Nanobody variants against a YdhG-like domain-containing protein

The target is a YdhG-like domain-containing protein from Bacteroidota. The site lies mostly on strands and loops, where aromatic and other hydrophobic side chains sit among lysines and arginines.

Target sequence: MSRQEIDNFYLNLSEPNRGCMLSLRSILSNCHPDITQEWKYRLPFFYLKGKMFCYLWMDKKTTHPYIGFTDGGQMEHPSLIQGDRKRMKILLIDPNNDIPLNLLKKVLNEALALRS

Starting nanobody (VHH): EVQLLESGGGLVQPGGSLRLSCAASGFSVGDYDMSWVRQAPGKGPEWVSGIHPDIDVTYYADSVQGRFTISRDNSKNTLYLQMNSLRAEDTAVYYCARNVDDDDSTYDDNQRLASRGQGTLVTVSS

Structure prediction before any mutation:
Amino acid sequence: MSRQEIDNFYLNLSEPNRGCMLSLRSILSNCHPDITQEWKYRLPFFYLKGKMFCYLWMDKKTTHPYIGFTDGGQMEHPSLIQGDRKRMKILLIDPNNDIPLNLLKKVLNEALALRS
Amino acid sequence: EVQLLESGGGLVQPGGSLRLSCAASGFSVGDYDMSWVRQAPGKGPEWVSGIHPDIDVTYYADSVQGRFTISRDNSKNTLYLQMNSLRAEDTAVYYCARNVDDDDSTYDDNQRLASRGQGTLVTVSS
């Protein structure tokens, strides 16, 4: 039931966002063996050991994909944006470019380290 | 002490509009995942809409998508539900609810009702 809703989210996206978001889905799903995909707030979340870890959405202004980190307030990577958020931070991904894998890996490693 | 007070319900014709309010005290509505839940006579509670403090999206049950709008005013510590194009099946007692400490589900109406007020009755009658 929730997997069907998750799959439909990705399948209903238009390009260039769809390809980018599917690649991000794969990277996030595989960054740790205890990651599970969940449907929360009507958008795709990734849980680590049963607790919210990150999610995928689109920025209202740019329509670009972004990764939201639930522990963002404890993260300091300069590419993370808090804006008006209370505790979460986001990483914007330009879907017209290659995913910046080295940057993403660094940010993911910081987020994973907070959970160890 | 956490308190929620719903208001703005009433009798309205199909196709009409109402705006519900939820005045909160004992906590800030801007710091919590907040919801509207409704309960029709003889039925279980049904989640209607939610708003998250950090995610820049409002989200809705399929049955109300496009007709209802959730919002909040942090300066008044108040949550709102604008209900347009009302239908007979929208008749229910409406509760605002604070989501308690739950990472697992977007959909747990009974836990949401544990932190709610007395509700406000909306009757949509032809």

Numbering runs sequentially along each chain rather than by an antibody scheme. At the start, the binder's CDR2 makes most of the contacts, reaching target Tyr41, Arg42, Trp57 and the Arg85 to Met88 loop, among others. CDR1 meets target Tyr41 and Lys86, the framework meets target Arg42, and CDR3 rests on target Lys51. All structures and binding changes here are computed predictions, not measurements.

1. Asp104→Thr, in CDR3, comes out far ahead of the starting design in the prediction and is carried forward. The aspartate only grazes target Lys40, Tyr47 and Gly50, and the threonine still only grazes the last two. The gains lie elsewhere: binder Asp103 now packs against target Met52 and forms a backbone-to-backbone hydrogen bond with it, while binder Ile55 reaches target Met88. Threonine favors an extended backbone and may help align its neighbor with the target strand.

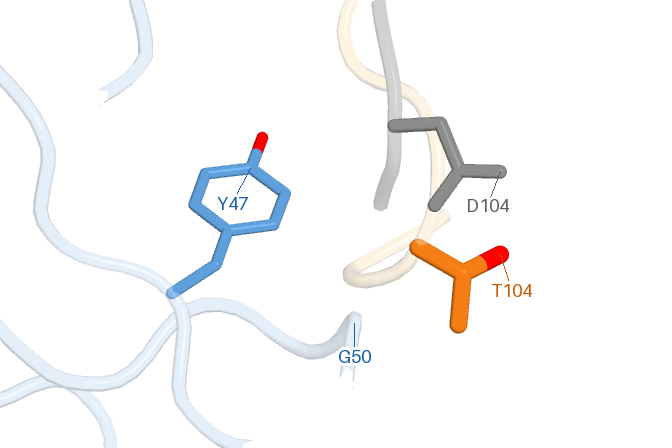
Asp104→Thr near target Tyr47 and Gly50, with the old side chain in gray, the new one in orange and target residues in blue. In every panel, a dashed line is a polar contact in that particular model; the discussion ignores those that don't recur across predictions.

2. Tyr59→Glu, in CDR2, falls far behind the best design so far in the prediction. The tyrosine lies against target Tyr41 and Arg42. With glutamate the binder cannot be placed reliably, so the loss of that ring packing is only a plausible cause.

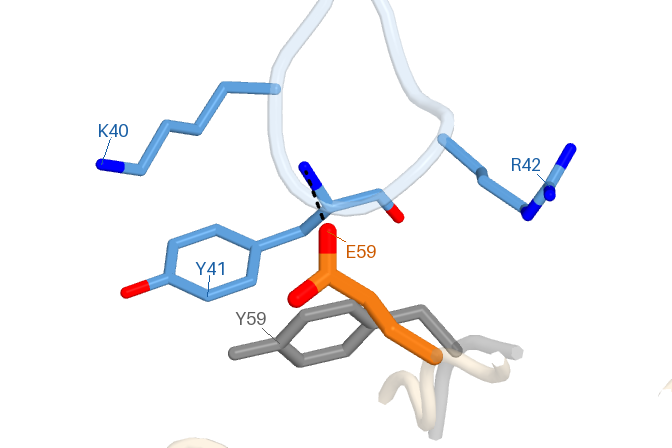
Tyr59→Glu beside target Lys40, Tyr41 and Arg42.

3. With Asp54→Val, in CDR2, predicted binding drops far behind. The aspartate nestles against the target's basic loop and hydrogen-bonds to the backbone of Lys86, Arg87 and Met88 there. A valine side chain cannot accept such bonds, which may be why no dependable binding arrangement emerges.

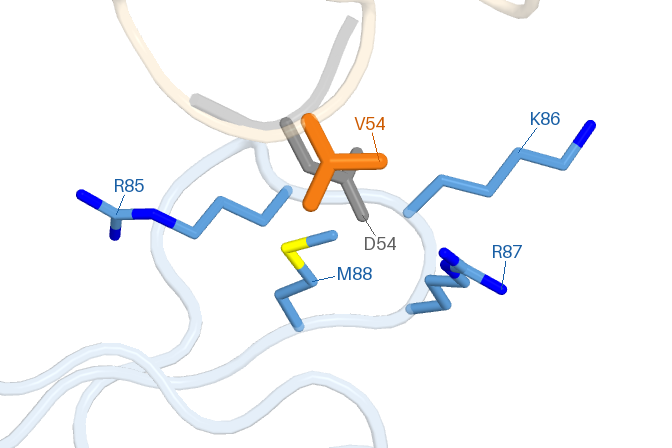
Asp54→Val with target Arg85, Lys86, Arg87 and Met88, the variant superimposed on the earlier design's pose.

4. The prediction puts Thr106→Tyr, in CDR3, far behind. Threonine fits against target Glu38 and Tyr47, whereas tyrosine only skims Glu38. Binder Asp103 also loses its hold on target Lys51 and Met52, suggesting that the larger ring displaces this stretch of CDR3.

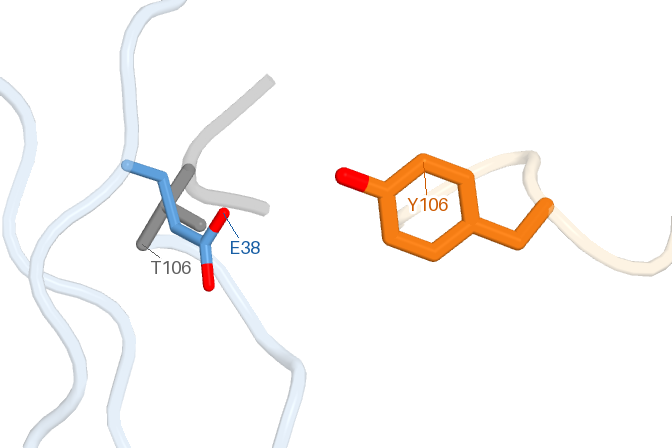
Thr106→Tyr near target Glu38, the old binder superimposed on the new pose.

5. Asp102→Ile, in CDR3, also comes out far behind in the prediction. Both side chains only brush target Met52, and isoleucine adds a marginal contact with target Tyr41. Binder Asp33 gains contacts with that tyrosine, but packing is lost between binder Asp103 and target Met52, and between binder Thr106 and target Glu38 and Tyr47. The aspartate may matter chiefly for the shape of CDR3.

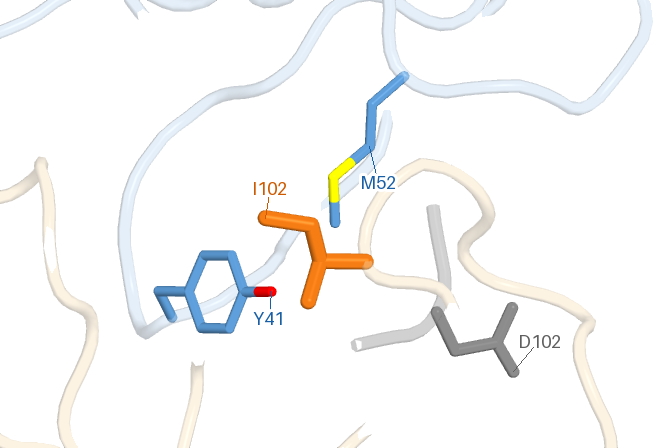
Asp102→Ile beside target Tyr41 and Met52.

6. Asp54→Tyr lands far behind in the prediction. As with valine, the modelled complex is too uncertain to read new contacts from. A bulky ring probably cannot reproduce the short carboxylate's hydrogen bonds to the target loop.

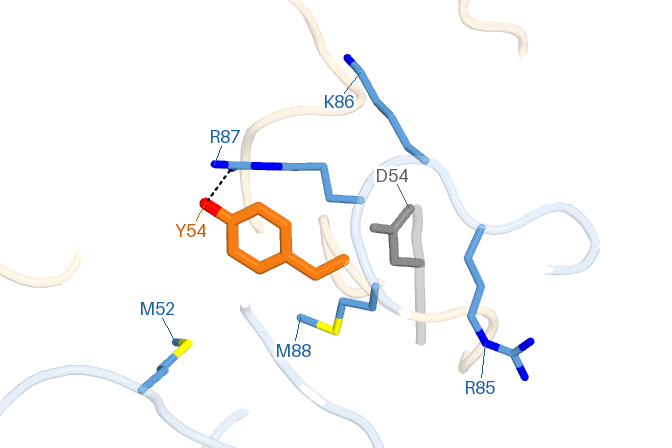
Asp54→Tyr with target Met52, Arg85, Lys86, Arg87 and Met88.

7. Tyr59→Asp trails far behind in the prediction. The aspartate still contacts target Tyr41 and Arg42 and even forms a salt bridge with the arginine. However, the binder shifts: its Ile55 leaves target Tyr41 and Met88, and its Asp103 loses the backbone bond to target Met52. A new charge pair seems a poor exchange for the ring's fit.

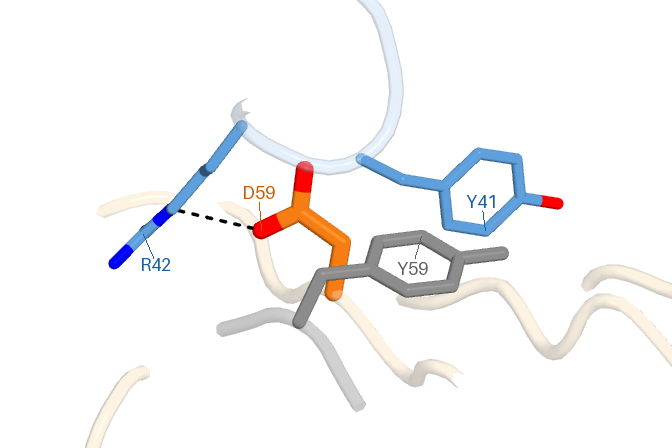
Tyr59→Asp beside target Tyr41 and Arg42.

8. Val57→Pro, in CDR2, comes out ahead in the prediction and joins Thr104 in the best design so far. Proline rests on target Leu43 and Trp57, as valine does. Next to it, binder Asp56 gains a hydrogen bond to target Tyr66 and a salt bridge with target Arg85, while binder Asp54 trades hydrogen bonds with target Arg85 and Met88 for one with target Tyr55. Proline's restricted backbone may hold CDR2 in a shape that suits these contacts.

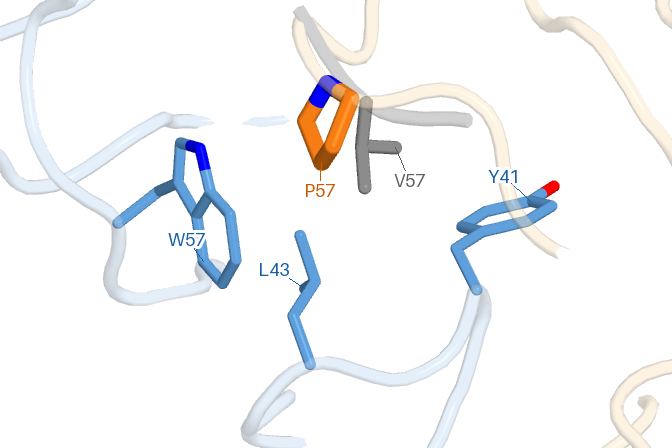
Val57→Pro with target Tyr41, Leu43 and Trp57.

9. Tyr59→Phe comes out about level in the prediction, and tyrosine stays. Phenylalanine preserves the packing against target Tyr41 and Arg42. Taken with the two acidic replacements, this suggests that the aromatic ring matters and its hydroxyl is dispensable.

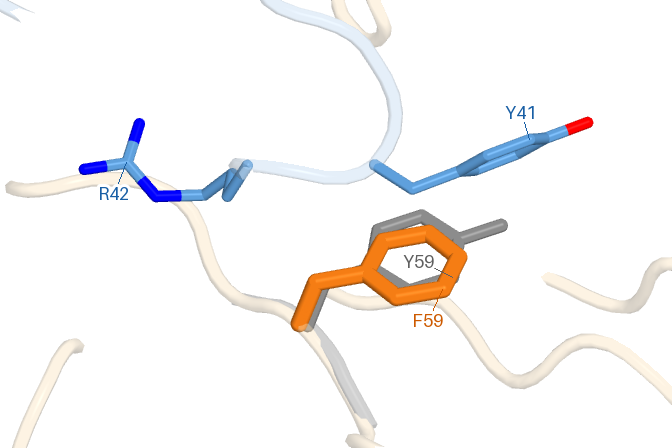
Tyr59→Phe beside target Tyr41 and Arg42.

10. Asp108→Lys, in CDR3, ends up far behind in the prediction. The aspartate sits at the fringe of target Trp39, Lys40, Tyr41 and Arg42, while lysine finds no consistent partner. Binder Asp103 also loses its contacts with target Lys51 and Met52. Repulsion from target Lys40 and Arg42 could be pushing CDR3 away.

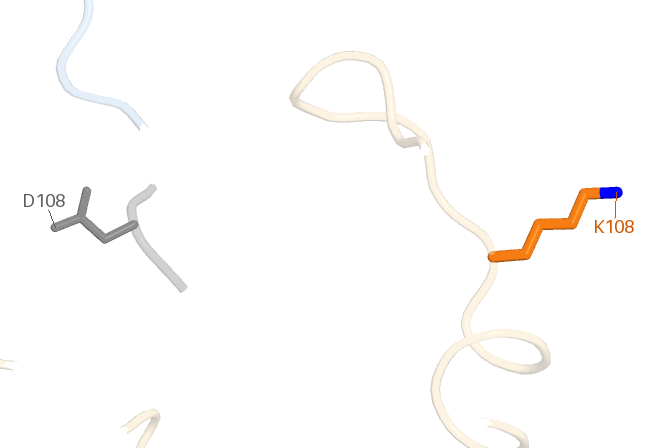
Asp108→Lys, the old binder superimposed on the new pose, with no target residue near enough to draw.

11. For Asp56→Val, in CDR2, predicted binding falls far behind. The hydrogen bond to target Tyr66 and the salt bridge with target Arg85 give way to glancing contacts with target Leu43, Trp57 and Tyr66. Binder Pro57 also comes off target Leu43. Despite the hydrophobic neighbors, the carboxylate's polar pairing appears to be what counts here.

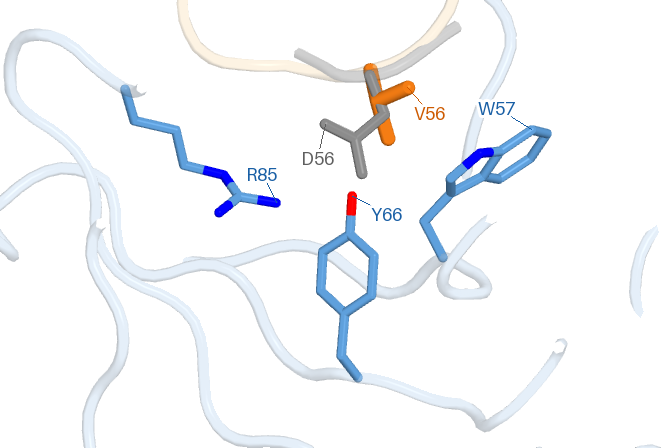
Asp56→Val with target Trp57, Tyr66 and Arg85.

12. Pro53→Asp, in CDR2, comes out behind in the prediction. Proline only skirts target Arg85 and Lys86, whereas aspartate forms a salt bridge with target Arg87. Neighboring binder Asp54 regains its bond to target Met88 but loses the one to target Tyr55. The proline's rigidity may be worth more than the added charge pair.

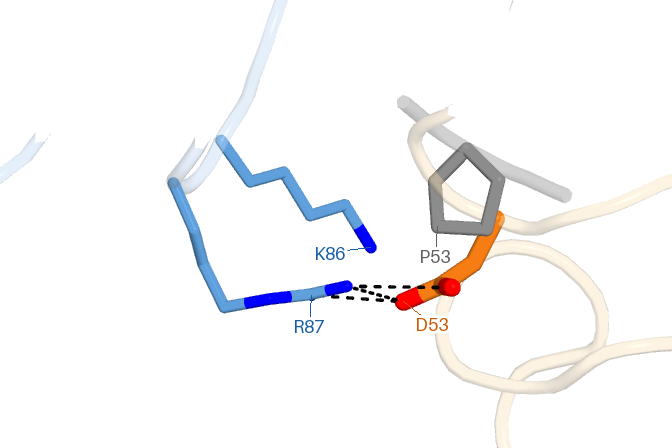
Pro53→Asp beside target Lys86 and Arg87.

13. Asp108→Pro runs about even with the best design so far in the prediction and is not kept. In place of the aspartate's faint contacts, proline leans on target Trp39 and makes a backbone-to-backbone hydrogen bond with target Tyr41. Binder Asp109 picks up a salt bridge with target Arg42, perhaps compensating for the missing acid. Removing this negative charge thus seems tolerable where reversing it does not.

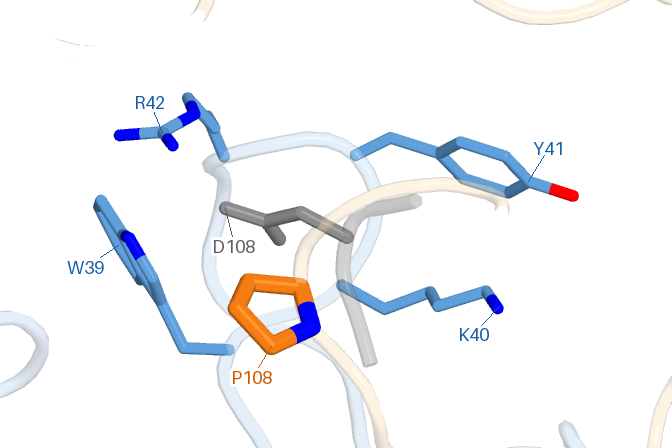
Asp108→Pro with target Trp39, Lys40, Tyr41 and Arg42.

14. Tyr107→Ser, in CDR3, moves ahead in the prediction and is carried forward with Thr104 and Pro57. Both residues hydrogen-bond to target Lys40 through their backbone, which needs no ring. Elsewhere, binder Ile55 loses its packing against target Phe45, so the contacts do not explain the gain.

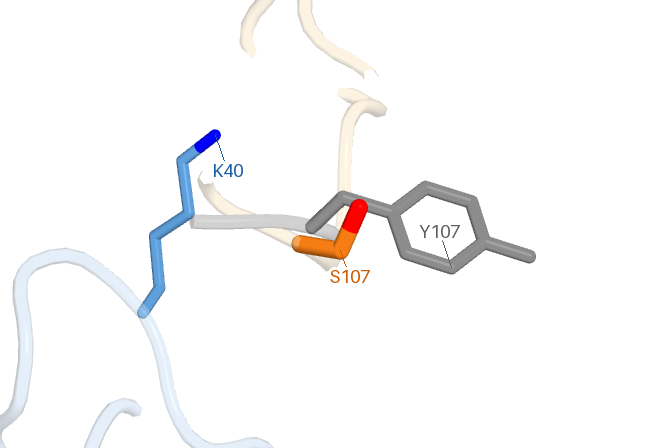
Tyr107→Ser beside target Lys40.

15. The prediction leaves Asp54→Trp far behind. Tryptophan spreads across target Met52, Thr70, Arg87 and Met88, but lacks the aspartate's hydrogen bonds to target Tyr55 and to the backbone of target Lys86 and Arg87. Like valine and tyrosine, it suggests that nonpolar surface cannot stand in for this polar anchor.

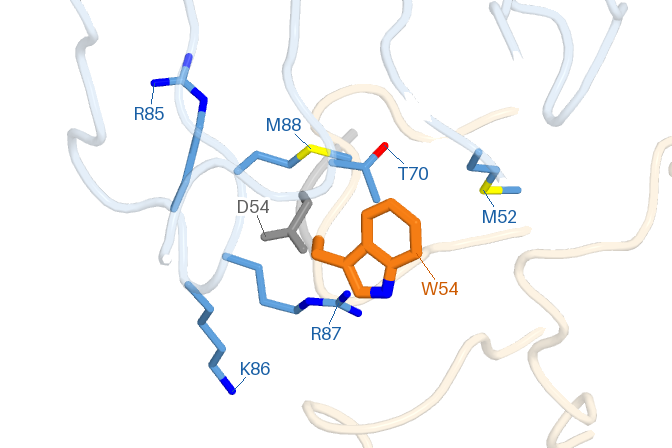
Asp54→Trp with target Met52, Thr70 and the Arg85 to Met88 loop.

16. Gln111→Tyr, in CDR3, finishes behind in the prediction. Glutamine just reaches target Lys40, and tyrosine keeps no regular contact with the target. Binder Asp108 stops packing against that lysine, so the cost may be indirect.

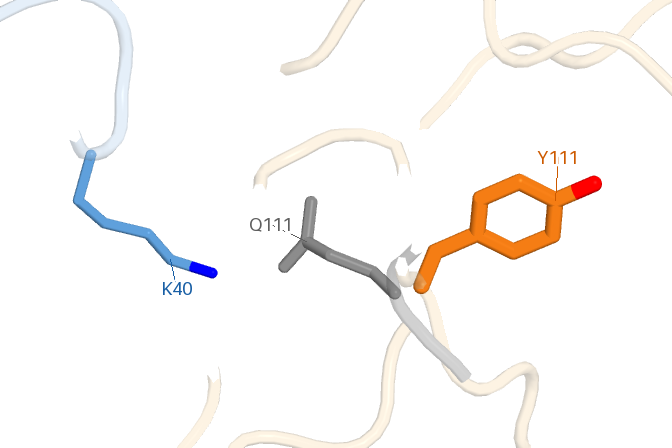
Gln111→Tyr near target Lys40.

17. Asp103→Ser, in CDR3, is roughly tied in the prediction, and aspartate is retained. Serine gives up the salt bridge with target Arg87 and the packing against target Met52, but keeps the backbone bond to Met52 and the contact with target Lys51. The main chain seems to matter more here than the charge.

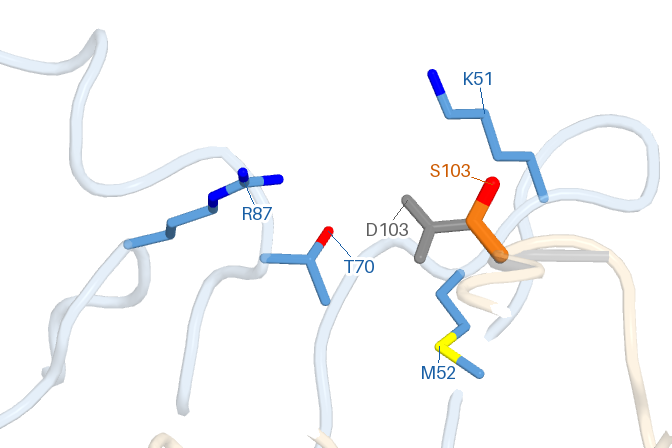
Asp103→Ser with target Lys51, Met52, Thr70 and Arg87.

The best design overall carries Val57→Pro + Asp104→Thr + Tyr107→Ser. It comes out far ahead of the start in the prediction, and its interface is modelled with confidence.

Final nanobody: EVQLLESGGGLVQPGGSLRLSCAASGFSVGDYDMSWVRQAPGKGPEWVSGIHPDIDPTYYADSVQGRFTISRDNSKNTLYLQMNSLRAEDTAVYYCARNVDDDTSTSDDNQRLASRGQGTLVTVSS

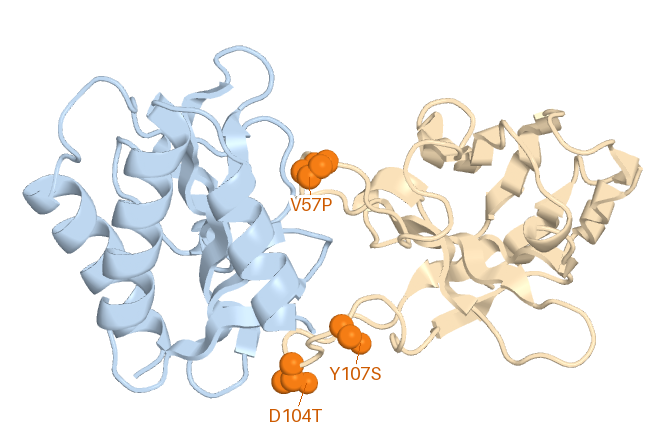
The final complex, with the target in pale blue, the binder in pale orange and the side chains that differ from the start as orange spheres.

In CDR2, the predictions favor precisely placed acids beside hydrophobic packing. Binder Asp54 grips the backbone of the target's basic loop, and binder Asp56 pairs with target Tyr66 and Arg85. An aromatic ring at binder position 59, Tyr or Phe, covers target Tyr41 and Arg42. Proline is preferred at binder positions 53 and 57, probably for the shape it imposes.

In CDR3, they favor compact polar residues at 104, 106 and 107, a backbone bond from position 103 to target Met52, and Asp or Pro at 108. Binder Asp102 and Gln111 are worth keeping despite their faint contacts. The predictions disfavor hydrophobic or aromatic replacements for the CDR2 acids, an acid at 59, a bulky ring at 106 and a positive charge at 108. Even on this basic surface, an extra salt bridge does not by itself improve predicted binding.